Substitutions in a nanobody against a plant PRORP domain-containing protein

The target is the pentacotripeptide-repeat region of a PRORP domain-containing protein from Mesangiospermae: MGLYGCQPNEYTYSYLAKGLCEKGRVSEGIGYYKEMRGKKGLVPTSSTYMILICSLSMERRYEEATEIMFDMLNNSMVPDLLTYKTLLEGICSEGKENEAFELLEEVRKKQGAMGDRTYKNILNGLHFVSQE

The starting nanobody, numbered sequentially rather than by antibody convention: QVQLQESGGGVVGPGGSLRLACAFSGRDTNPAISAWFRQTPGEERDFVAAITRSGKRTSYGDFVEGRFTITRDNAKNTVNLQMNFLKPEDTADYYCAALVLNPSRTLEVYWGQGTQVTVSS

The two are predicted to dock like this:
Amino acid sequence: MGLYGCQPNEYTYSYLAKGLCEKGRVSEGIGYYKEMRGKKGLVPTSSTYMILICSLSMERRYEEATEIMFDMLNNSMVPDLLTYKTLLEGICSEGKENEAFELLEEVRKKQGAMGDRTYKNILNGLHFVSQE
Amino acid sequence: QVQLQESGGGVVGPGGSLRLACAFSGRDTNPAISAWFRQTPGEERDFVAAITRSGKRTSYGDFVEGRFTITRDNAKNTVNLQMNFLKPEDTADYYCAALVLNPSRTLEVYWGQGTQVTVSS
């Protein structure tokens, strides 16, 4: 970061946030996410969003993970099935079915004609995992 | 395992009504989210309606247009679909589905075997 004329951009913040979360330093990674979104007005990469959401979910910080998921959706990015599954399992394990329902509805509504297909794909993916 | 059994299908004329029921049995009779889907031959299943365990949240596919009502009866361990003002295009196999958190903390989706609804013109 000492290069002449270099300024942090969305890739710089995304790299730092993602790297910290991958090392288990989730609160520090979230700090960089908040700085880039709030103070800099920058949007994370899709992969960074998904790492943030999954890392928070593994630490049982489901409210923060859900807020970031909605931020991702509001920026026209779609989480992969694993990211949805991780968050939904966490929310449901806390008995928060209303929150799980709203998450599924947001996916269905935001995707238009694709939303019903995405909803079915999530349900099918959850069913497949249960056949271990 | 969770078992789902649909009932209430049949033949009805246009403008008629039917009430479908889906009974839950087995390990968990109180799924977090319950839903109805429908399928015509050669097509993918279409979303019809969904409801939470508490019954406080419901959702409907756009084609429902206020004609169907999903309800949860936790005392009977059922989810019900009241279908009014039926049209020939509502003819389909109707399937219930349940989202259940297993003891292993894995979410599973269980499907019923379906019940046929036929709306004759």

All structures and binding outcomes here are computational predictions, and none comes from an assay.

The first mutant combines Ser59Asn in CDR2 with Leu101Gln, Arg105Tyr and Glu108Asn in CDR3. Ser59 rests on target Phe101 and hydrogen-bonds to target Glu105 and Arg108. Binder Leu101 meets target Cys92 and Ser93, binder Arg105 lies near the like-charged target Arg60, and binder Glu108 grazes target Leu126. This mutant is predicted to bind far less tightly than the baseline, which is the starting design. It has no reliable placement, but disturbing the serine's hydrogen bonds and making the leucine polar could both be costly.

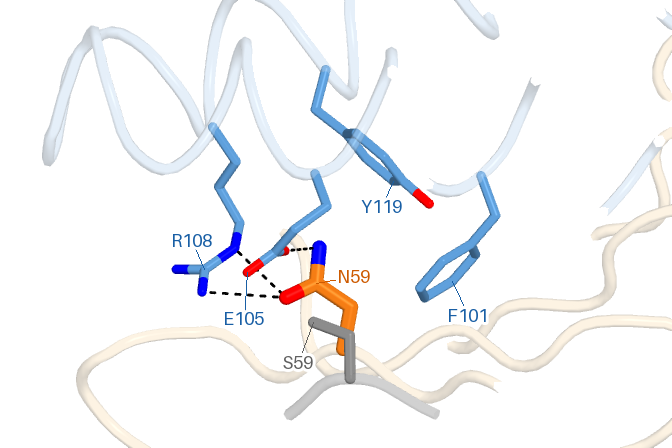
Ser59Asn beside target Phe101, Glu105, Arg108 and Tyr119, with the old side chain gray, the new one orange and the target blue. Dashes in these pictures mark polar contacts in a single prediction; a bond that most other predictions lack is treated as absent in the text.

Next come Ala32Gly, Ser59Ala, Asn102Trp and Glu108Gly. Ala32 in CDR1 brushes target Glu97, Asn102 in CDR3 has no steady partner, and Ser59 and Glu108 sit as before. Engineered into the baseline, the set loosens predicted binding. The pose is uncertain. Alanine lacks the serine hydroxyl, and two glycines may make the loops too flexible.

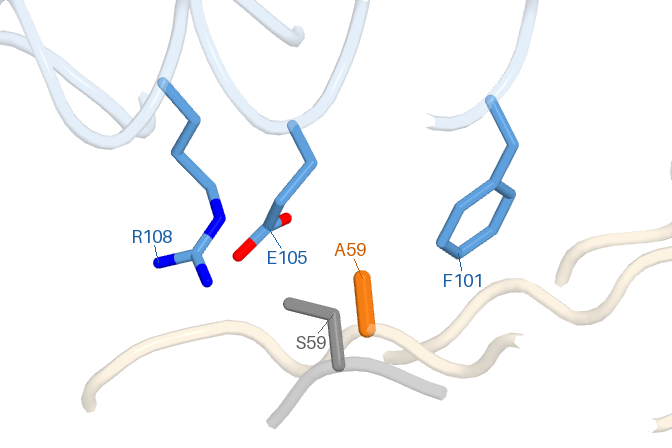
Ser59Ala with target Phe101, Glu105 and Arg108.

Thr52Arg and Ser54Glu alter CDR2, where Thr52 lies against target Phe101 and Ser54 skims target Glu97 and Asn98. The substitutions sharply reduce predicted affinity. No dependable pose emerges, though arginine may crowd the ring and glutamate may repel target Glu97.

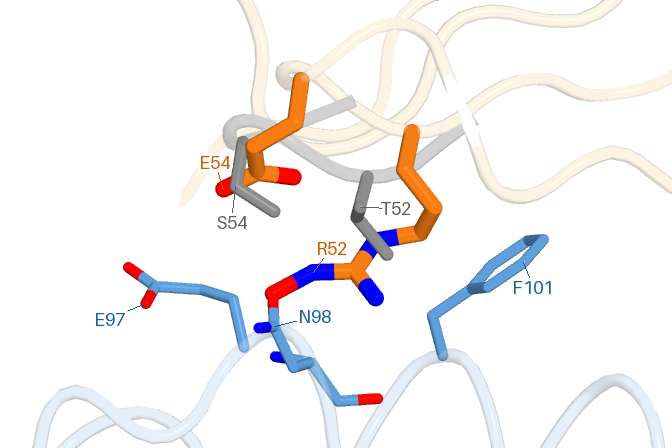
Thr52Arg and Ser54Glu near target Glu97, Asn98 and Phe101.

Ala32Arg, Arg53Lys, Leu101His and Thr106Phe span all three CDRs. Ala32 is near target Glu97, with which Arg53 forms a salt bridge. Binder Leu101 covers target Cys92 and Ser93, and Thr106 lightly meets target Glu89 and Val129. Computed affinity falls far below the baseline, and the contacts are unresolved. Lysine keeps the charge but may miss arginine's geometry, while the new rings may fit poorly against the helix.

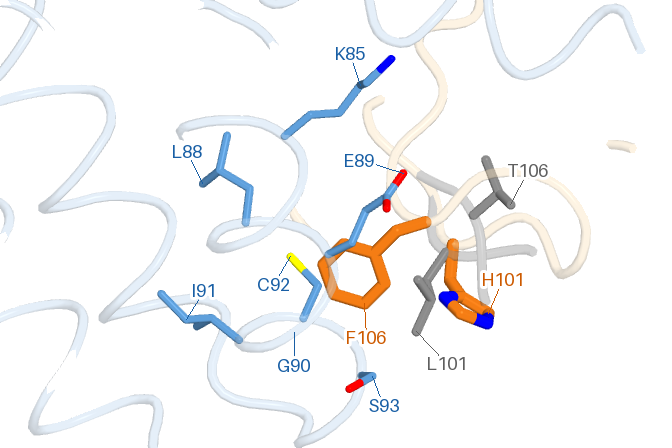
Thr106Phe and Leu101His, laid onto the baseline pose, by target Lys85 and Leu88 through Ser93.

Ile33Trp and Arg53Tyr replace a CDR1 contact with target Ala100 and Phe101 and the bridge to target Glu97. This mutant is expected to bind much more weakly than the baseline. Its position is unsettled, but tyrosine cannot supply the positive charge and tryptophan may be too bulky.

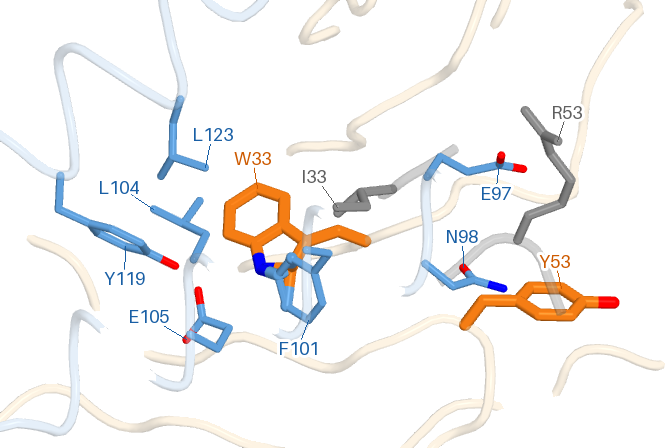
Ile33Trp and Arg53Tyr among target residues including Glu97, Phe101 and Leu104.

Ile51Thr changes a residue at the edge of target Phe101, and Ser59Tyr again replaces the hydrogen-bonding serine. Built into the baseline, the pair greatly loosens modelled binding. There is no trustworthy pose, but a large ring may not fit between target Phe101, Glu105 and Arg108.

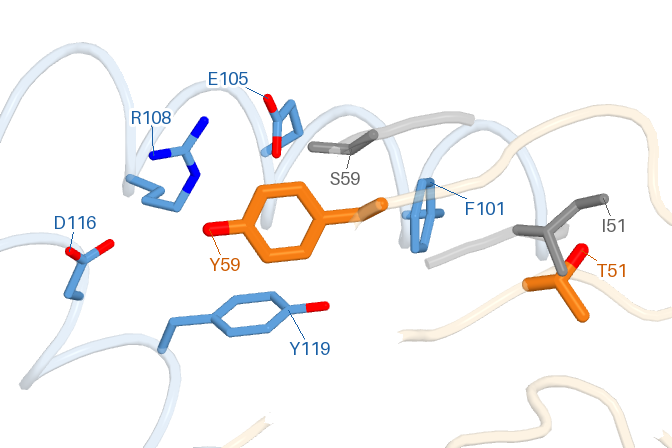
Ser59Tyr and Ile51Thr with target Phe101, Glu105, Arg108, Asp116 and Tyr119.

Ile33Val and Ser59Trp change two residues that both touch target Phe101. The substitutions strongly reduce predicted affinity and leave the pose undefined. Every mutant replacing Ser59 has fared poorly, suggesting a need for a small hydroxyl side chain, although each carries other changes.

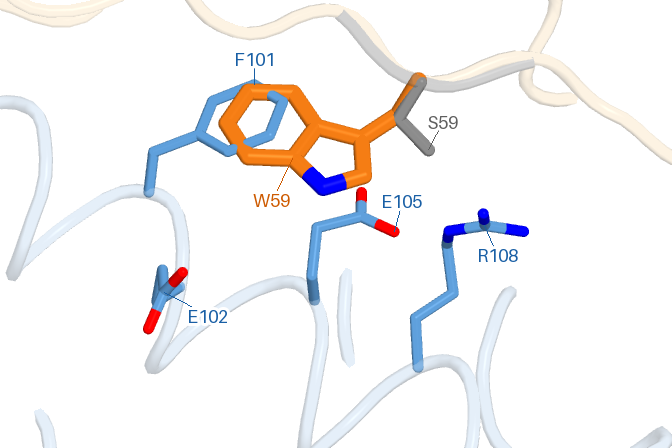
Ser59Trp, laid onto the baseline pose, with target Phe101, Glu102, Glu105 and Arg108.

The next mutant carries Arg57Ile and Leu107Ala. Arg57 in CDR2 lies on target Phe101 and bridges to target Glu102. Leu107 in CDR3 nestles among target Leu88, Glu89, Cys92 and Leu126, its backbone hydrogen-bonded to that glutamate. Expected affinity drops steeply from the baseline. No firm pose results, plausibly because both a charge pair and a hydrophobic anchor are removed.

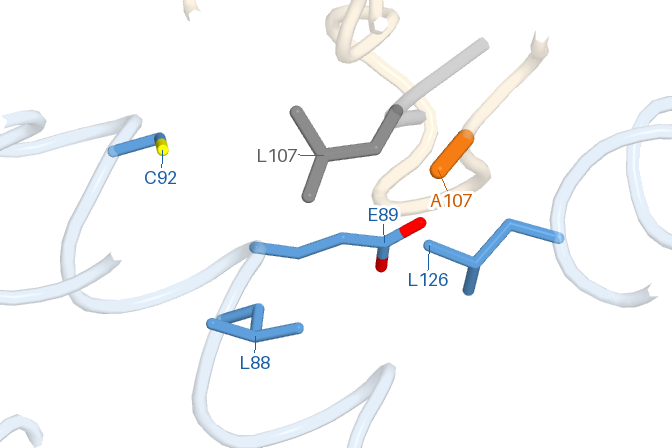
Leu107Ala with target Leu88, Glu89, Cys92 and Leu126.

Ser54Asn changes the serine near target Glu97 and Asn98, and Val109Thr changes a CDR3 valine resting on target Leu123 and Leu126. This mutant is predicted to bind more tightly than the baseline, and it takes over that role. Asn54 only grazes target Asn98. Thr109 stays against target Leu123, hydrogen-bonds to its backbone, and makes a main-chain bond with target Leu126. In the framework, Glu44 gains a salt bridge to target Arg117, Phe47 reaches target Asp116, and Trp111 hydrogen-bonds to target Asn124. Phe37 loses target Tyr119, and Ser59 its bond to target Arg108. Threonine probably helps by adding a hydroxyl to valine's shape, though it is not tested alone.

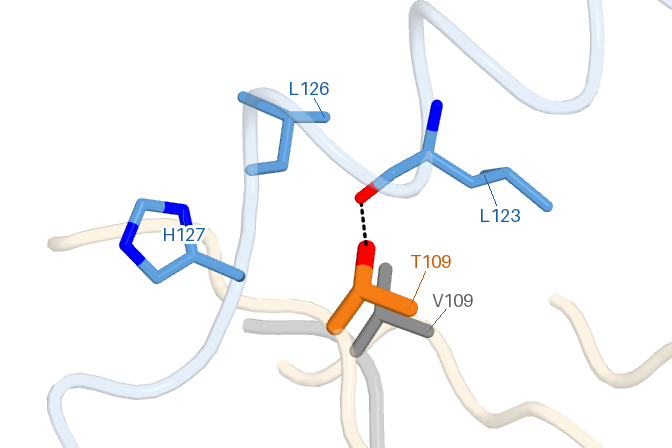
Val109Thr with target Leu123, Leu126 and His127.

Thr58Lys, Leu99Met, Glu108Asp and Thr109Asn follow. Thr58 skims target Phe101, Leu99 skims target Leu104, Leu123 and Leu126, and binder Glu108 skims target Leu126 and Phe128. Thr109 holds the bonds just described. Introduced into the baseline, the set loosens predicted binding. Lys58 remains peripheral, Met99 settles on target Leu104 and Leu126, Asp108 meets target His127, and Ser59 regains its bond to target Arg108. Asn109 still hydrogen-bonds to target Leu123 but trades packing there for target Leu126 and loses the main-chain bond. That shift may outweigh the added contacts.

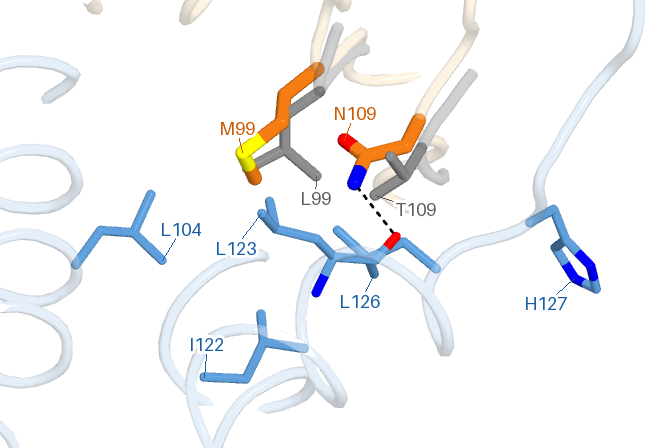
Thr109Asn and Leu99Met with target Leu104, Ile122, Leu123, Leu126 and His127.

Arg53Asn, Leu99Asn, Thr106Tyr and Thr109Asp replace, respectively, the bridge to target Glu97, a loose contact with the target leucines, a loose contact with target Lys85 and Glu89, and the bond to target Leu123. The substitutions markedly reduce computed affinity, with no credible pose. Besides the missing bridge, a likely cost is aspartate, which cannot donate a hydrogen bond to a backbone carbonyl.

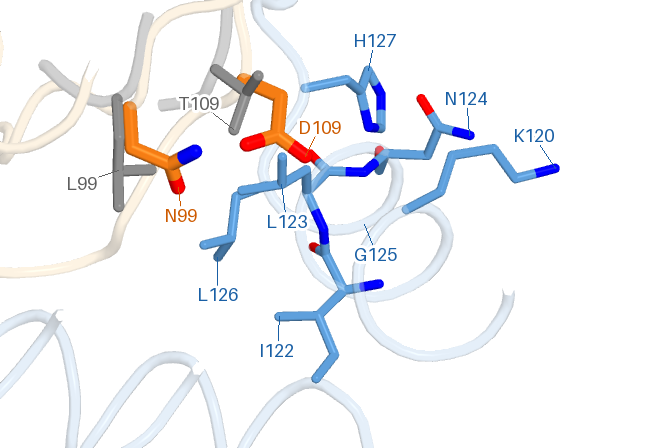
Thr109Asp and Leu99Asn, laid onto the baseline pose, by target Lys120 and Ile122 through His127.

Another mutant combines Ala32Val, Ser34Val, Thr58Ile and Thr106Arg. Ala32 now rests on target Glu97, Ser34 has no steady partner, Thr58 borders target Phe101, and Thr106 borders target Lys85 and Glu89. Predicted affinity rises above the baseline, and all four are carried forward. Arg106 forms a salt bridge with target Glu89, while Val32 and Ile58 touch the target only lightly and Val34 has no steady contact. Phe37 regains target Tyr119, Ile33 loses target Ala100, and binder Leu101 moves from target Ser93 to Cys92. The bridge is the clearest explanation, but the other substitutions may help by shaping the loops.

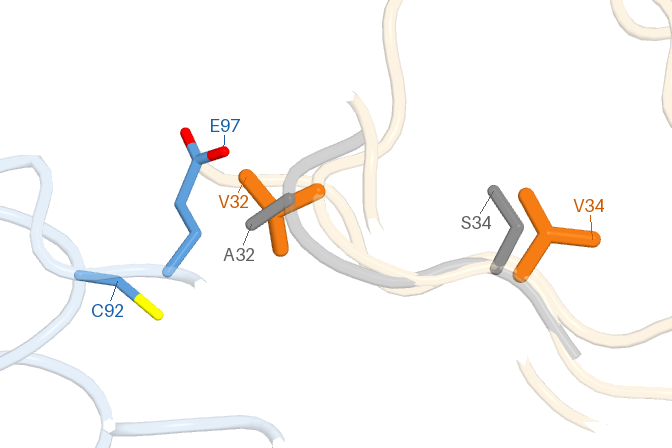
Ala32Val and Ser34Val with target Cys92 and Glu97.

Ile58Pro and Glu108Asp change peripheral residues, one near target Phe101 and the other near target Leu126 and Val129. This mutant is expected to bind far less tightly than the baseline. Both positions stay peripheral, yet Phe47 loses a backbone hydrogen bond to target Asp116 and Arg57 loses contact with target Asn98. Proline may distort the strand between Arg57 and Ser59, although Glu108Asp has now appeared in two poorer mutants.

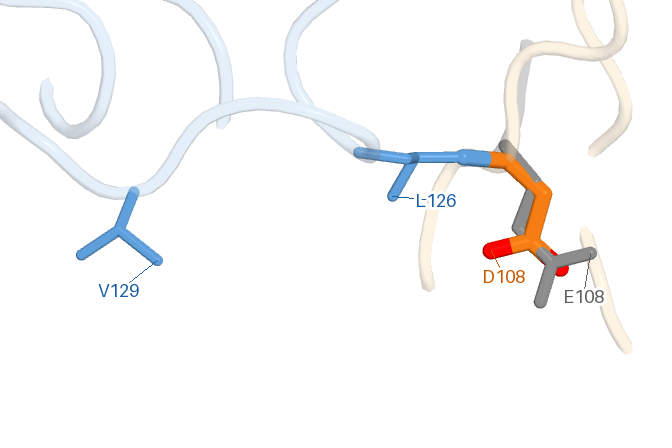
Glu108Asp with target Leu126 and Val129.

Ala50Thr, Arg57Tyr, Arg105Glu and Arg106Tyr come next. Ala50 sits against target Phe101 and binder Arg105 against target Ser93, while Arg57 and Arg106 bridge to target Glu102 and Glu89. Placed in the baseline, the set severely loosens modelled binding. The pose is unreliable, but losing three positive charges and adding a negative one probably suits this glutamate-rich surface badly.

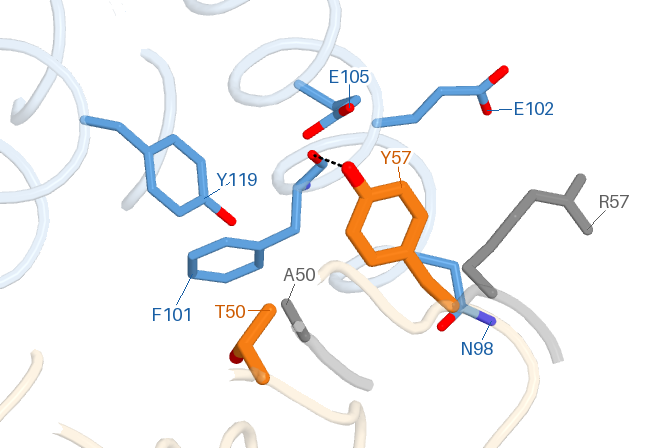
Arg57Tyr and Ala50Thr with target Asn98, Phe101, Glu102, Glu105 and Tyr119.

Ser59Tyr is paired with Leu107Ile. The serine touches target Phe101 and hydrogen-bonds to target Glu105, and the leucine fills the patch around target Leu88 and Cys92. The substitutions greatly reduce predicted affinity, leaving no clear pose. Isoleucine's branching may fit poorly, but the tyrosine, seen earlier in a much poorer mutant, could account for the loss.

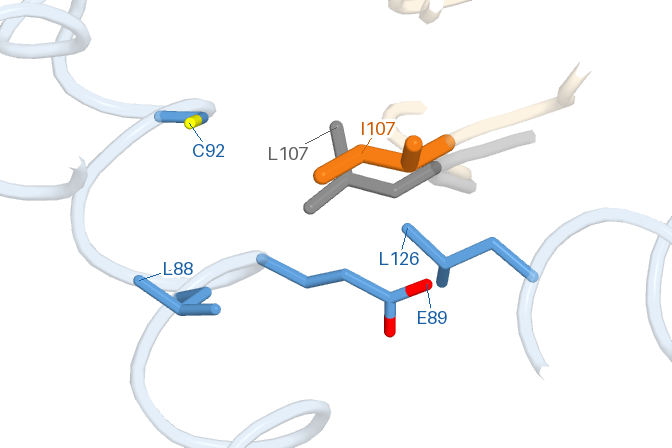
Leu107Ile with target Leu88, Glu89, Cys92 and Leu126.

Thr52Ser, Asn54Asp, Arg105Gly and Thr109Leu replace residues touching target Phe101, Asn98, Ser93 and Leu123, respectively. Computed affinity decreases relative to the baseline. Ser52 and Asp54 both hydrogen-bond to target Asn98, and Gly105 only brushes target Glu89. Leu109 lies on target Leu123, Leu126 and His127, with backbone bonds to target His127 and Ser130, and Trp111 also reaches that histidine. However, the bond to target Leu123 disappears, Phe37 and Glu44 lose their contact and salt bridge with target Lys120, and Glu44 no longer rests on target Arg117. The larger leucine may displace the framework.

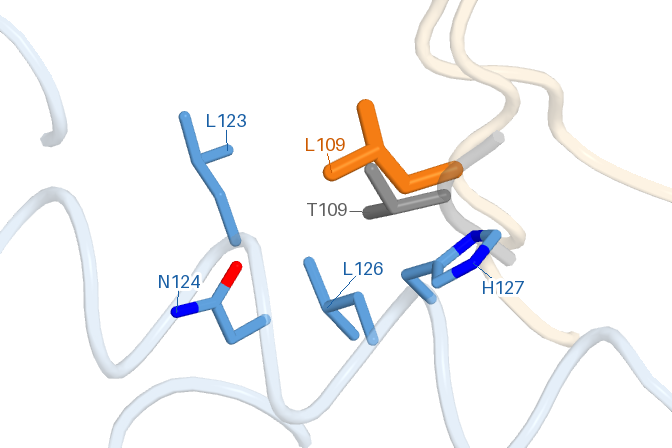
Thr109Leu with target Leu123, Asn124, Leu126 and His127.

The best design carries Ala32Val, Ser34Val, Ser54Asn, Thr58Ile, Thr106Arg and Val109Thr. It is predicted to bind far better than the start, with moderate confidence in its interface.

Its sequence is: QVQLQESGGGVVGPGGSLRLACAFSGRDTNPVIVAWFRQTPGEERDFVAAITRNGKRISYGDFVEGRFTITRDNAKNTVNLQMNFLKPEDTADYYCAALVLNPSRRLETYWGQGTQVTVSS

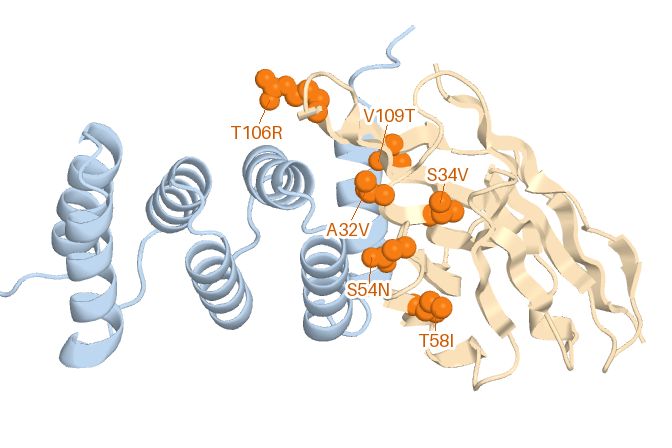
The final complex, target pale blue and binder pale orange, with side chains that differ from the start as orange spheres.

The predictions favor a binder that pairs this target's helical glutamates with arginines: binder Arg53 with target Glu97, Arg57 with Glu102, and Arg106 with Glu89. They favor compact side chains around target Phe101, namely Ile33, Ala50, Thr52 and Ser59, the last also hydrogen-bonding to target Glu105. In CDR3, they favor leucine at 101 and 107 over the patch around target Cys92, and threonine at 109 to reach the backbone of target Leu123. The framework completes the interface, with Phe37 and Phe47 on target Tyr119, Glu44 bridging to target Lys120, and Trp111 bonding to target Asn124.

The predictions disfavor removing the bridging arginines, adding bulk around target Phe101, shrinking Leu107, placing proline at 58, and putting a charged or larger residue at 109. Since every mutant combines substitutions, each single-position preference remains an inference.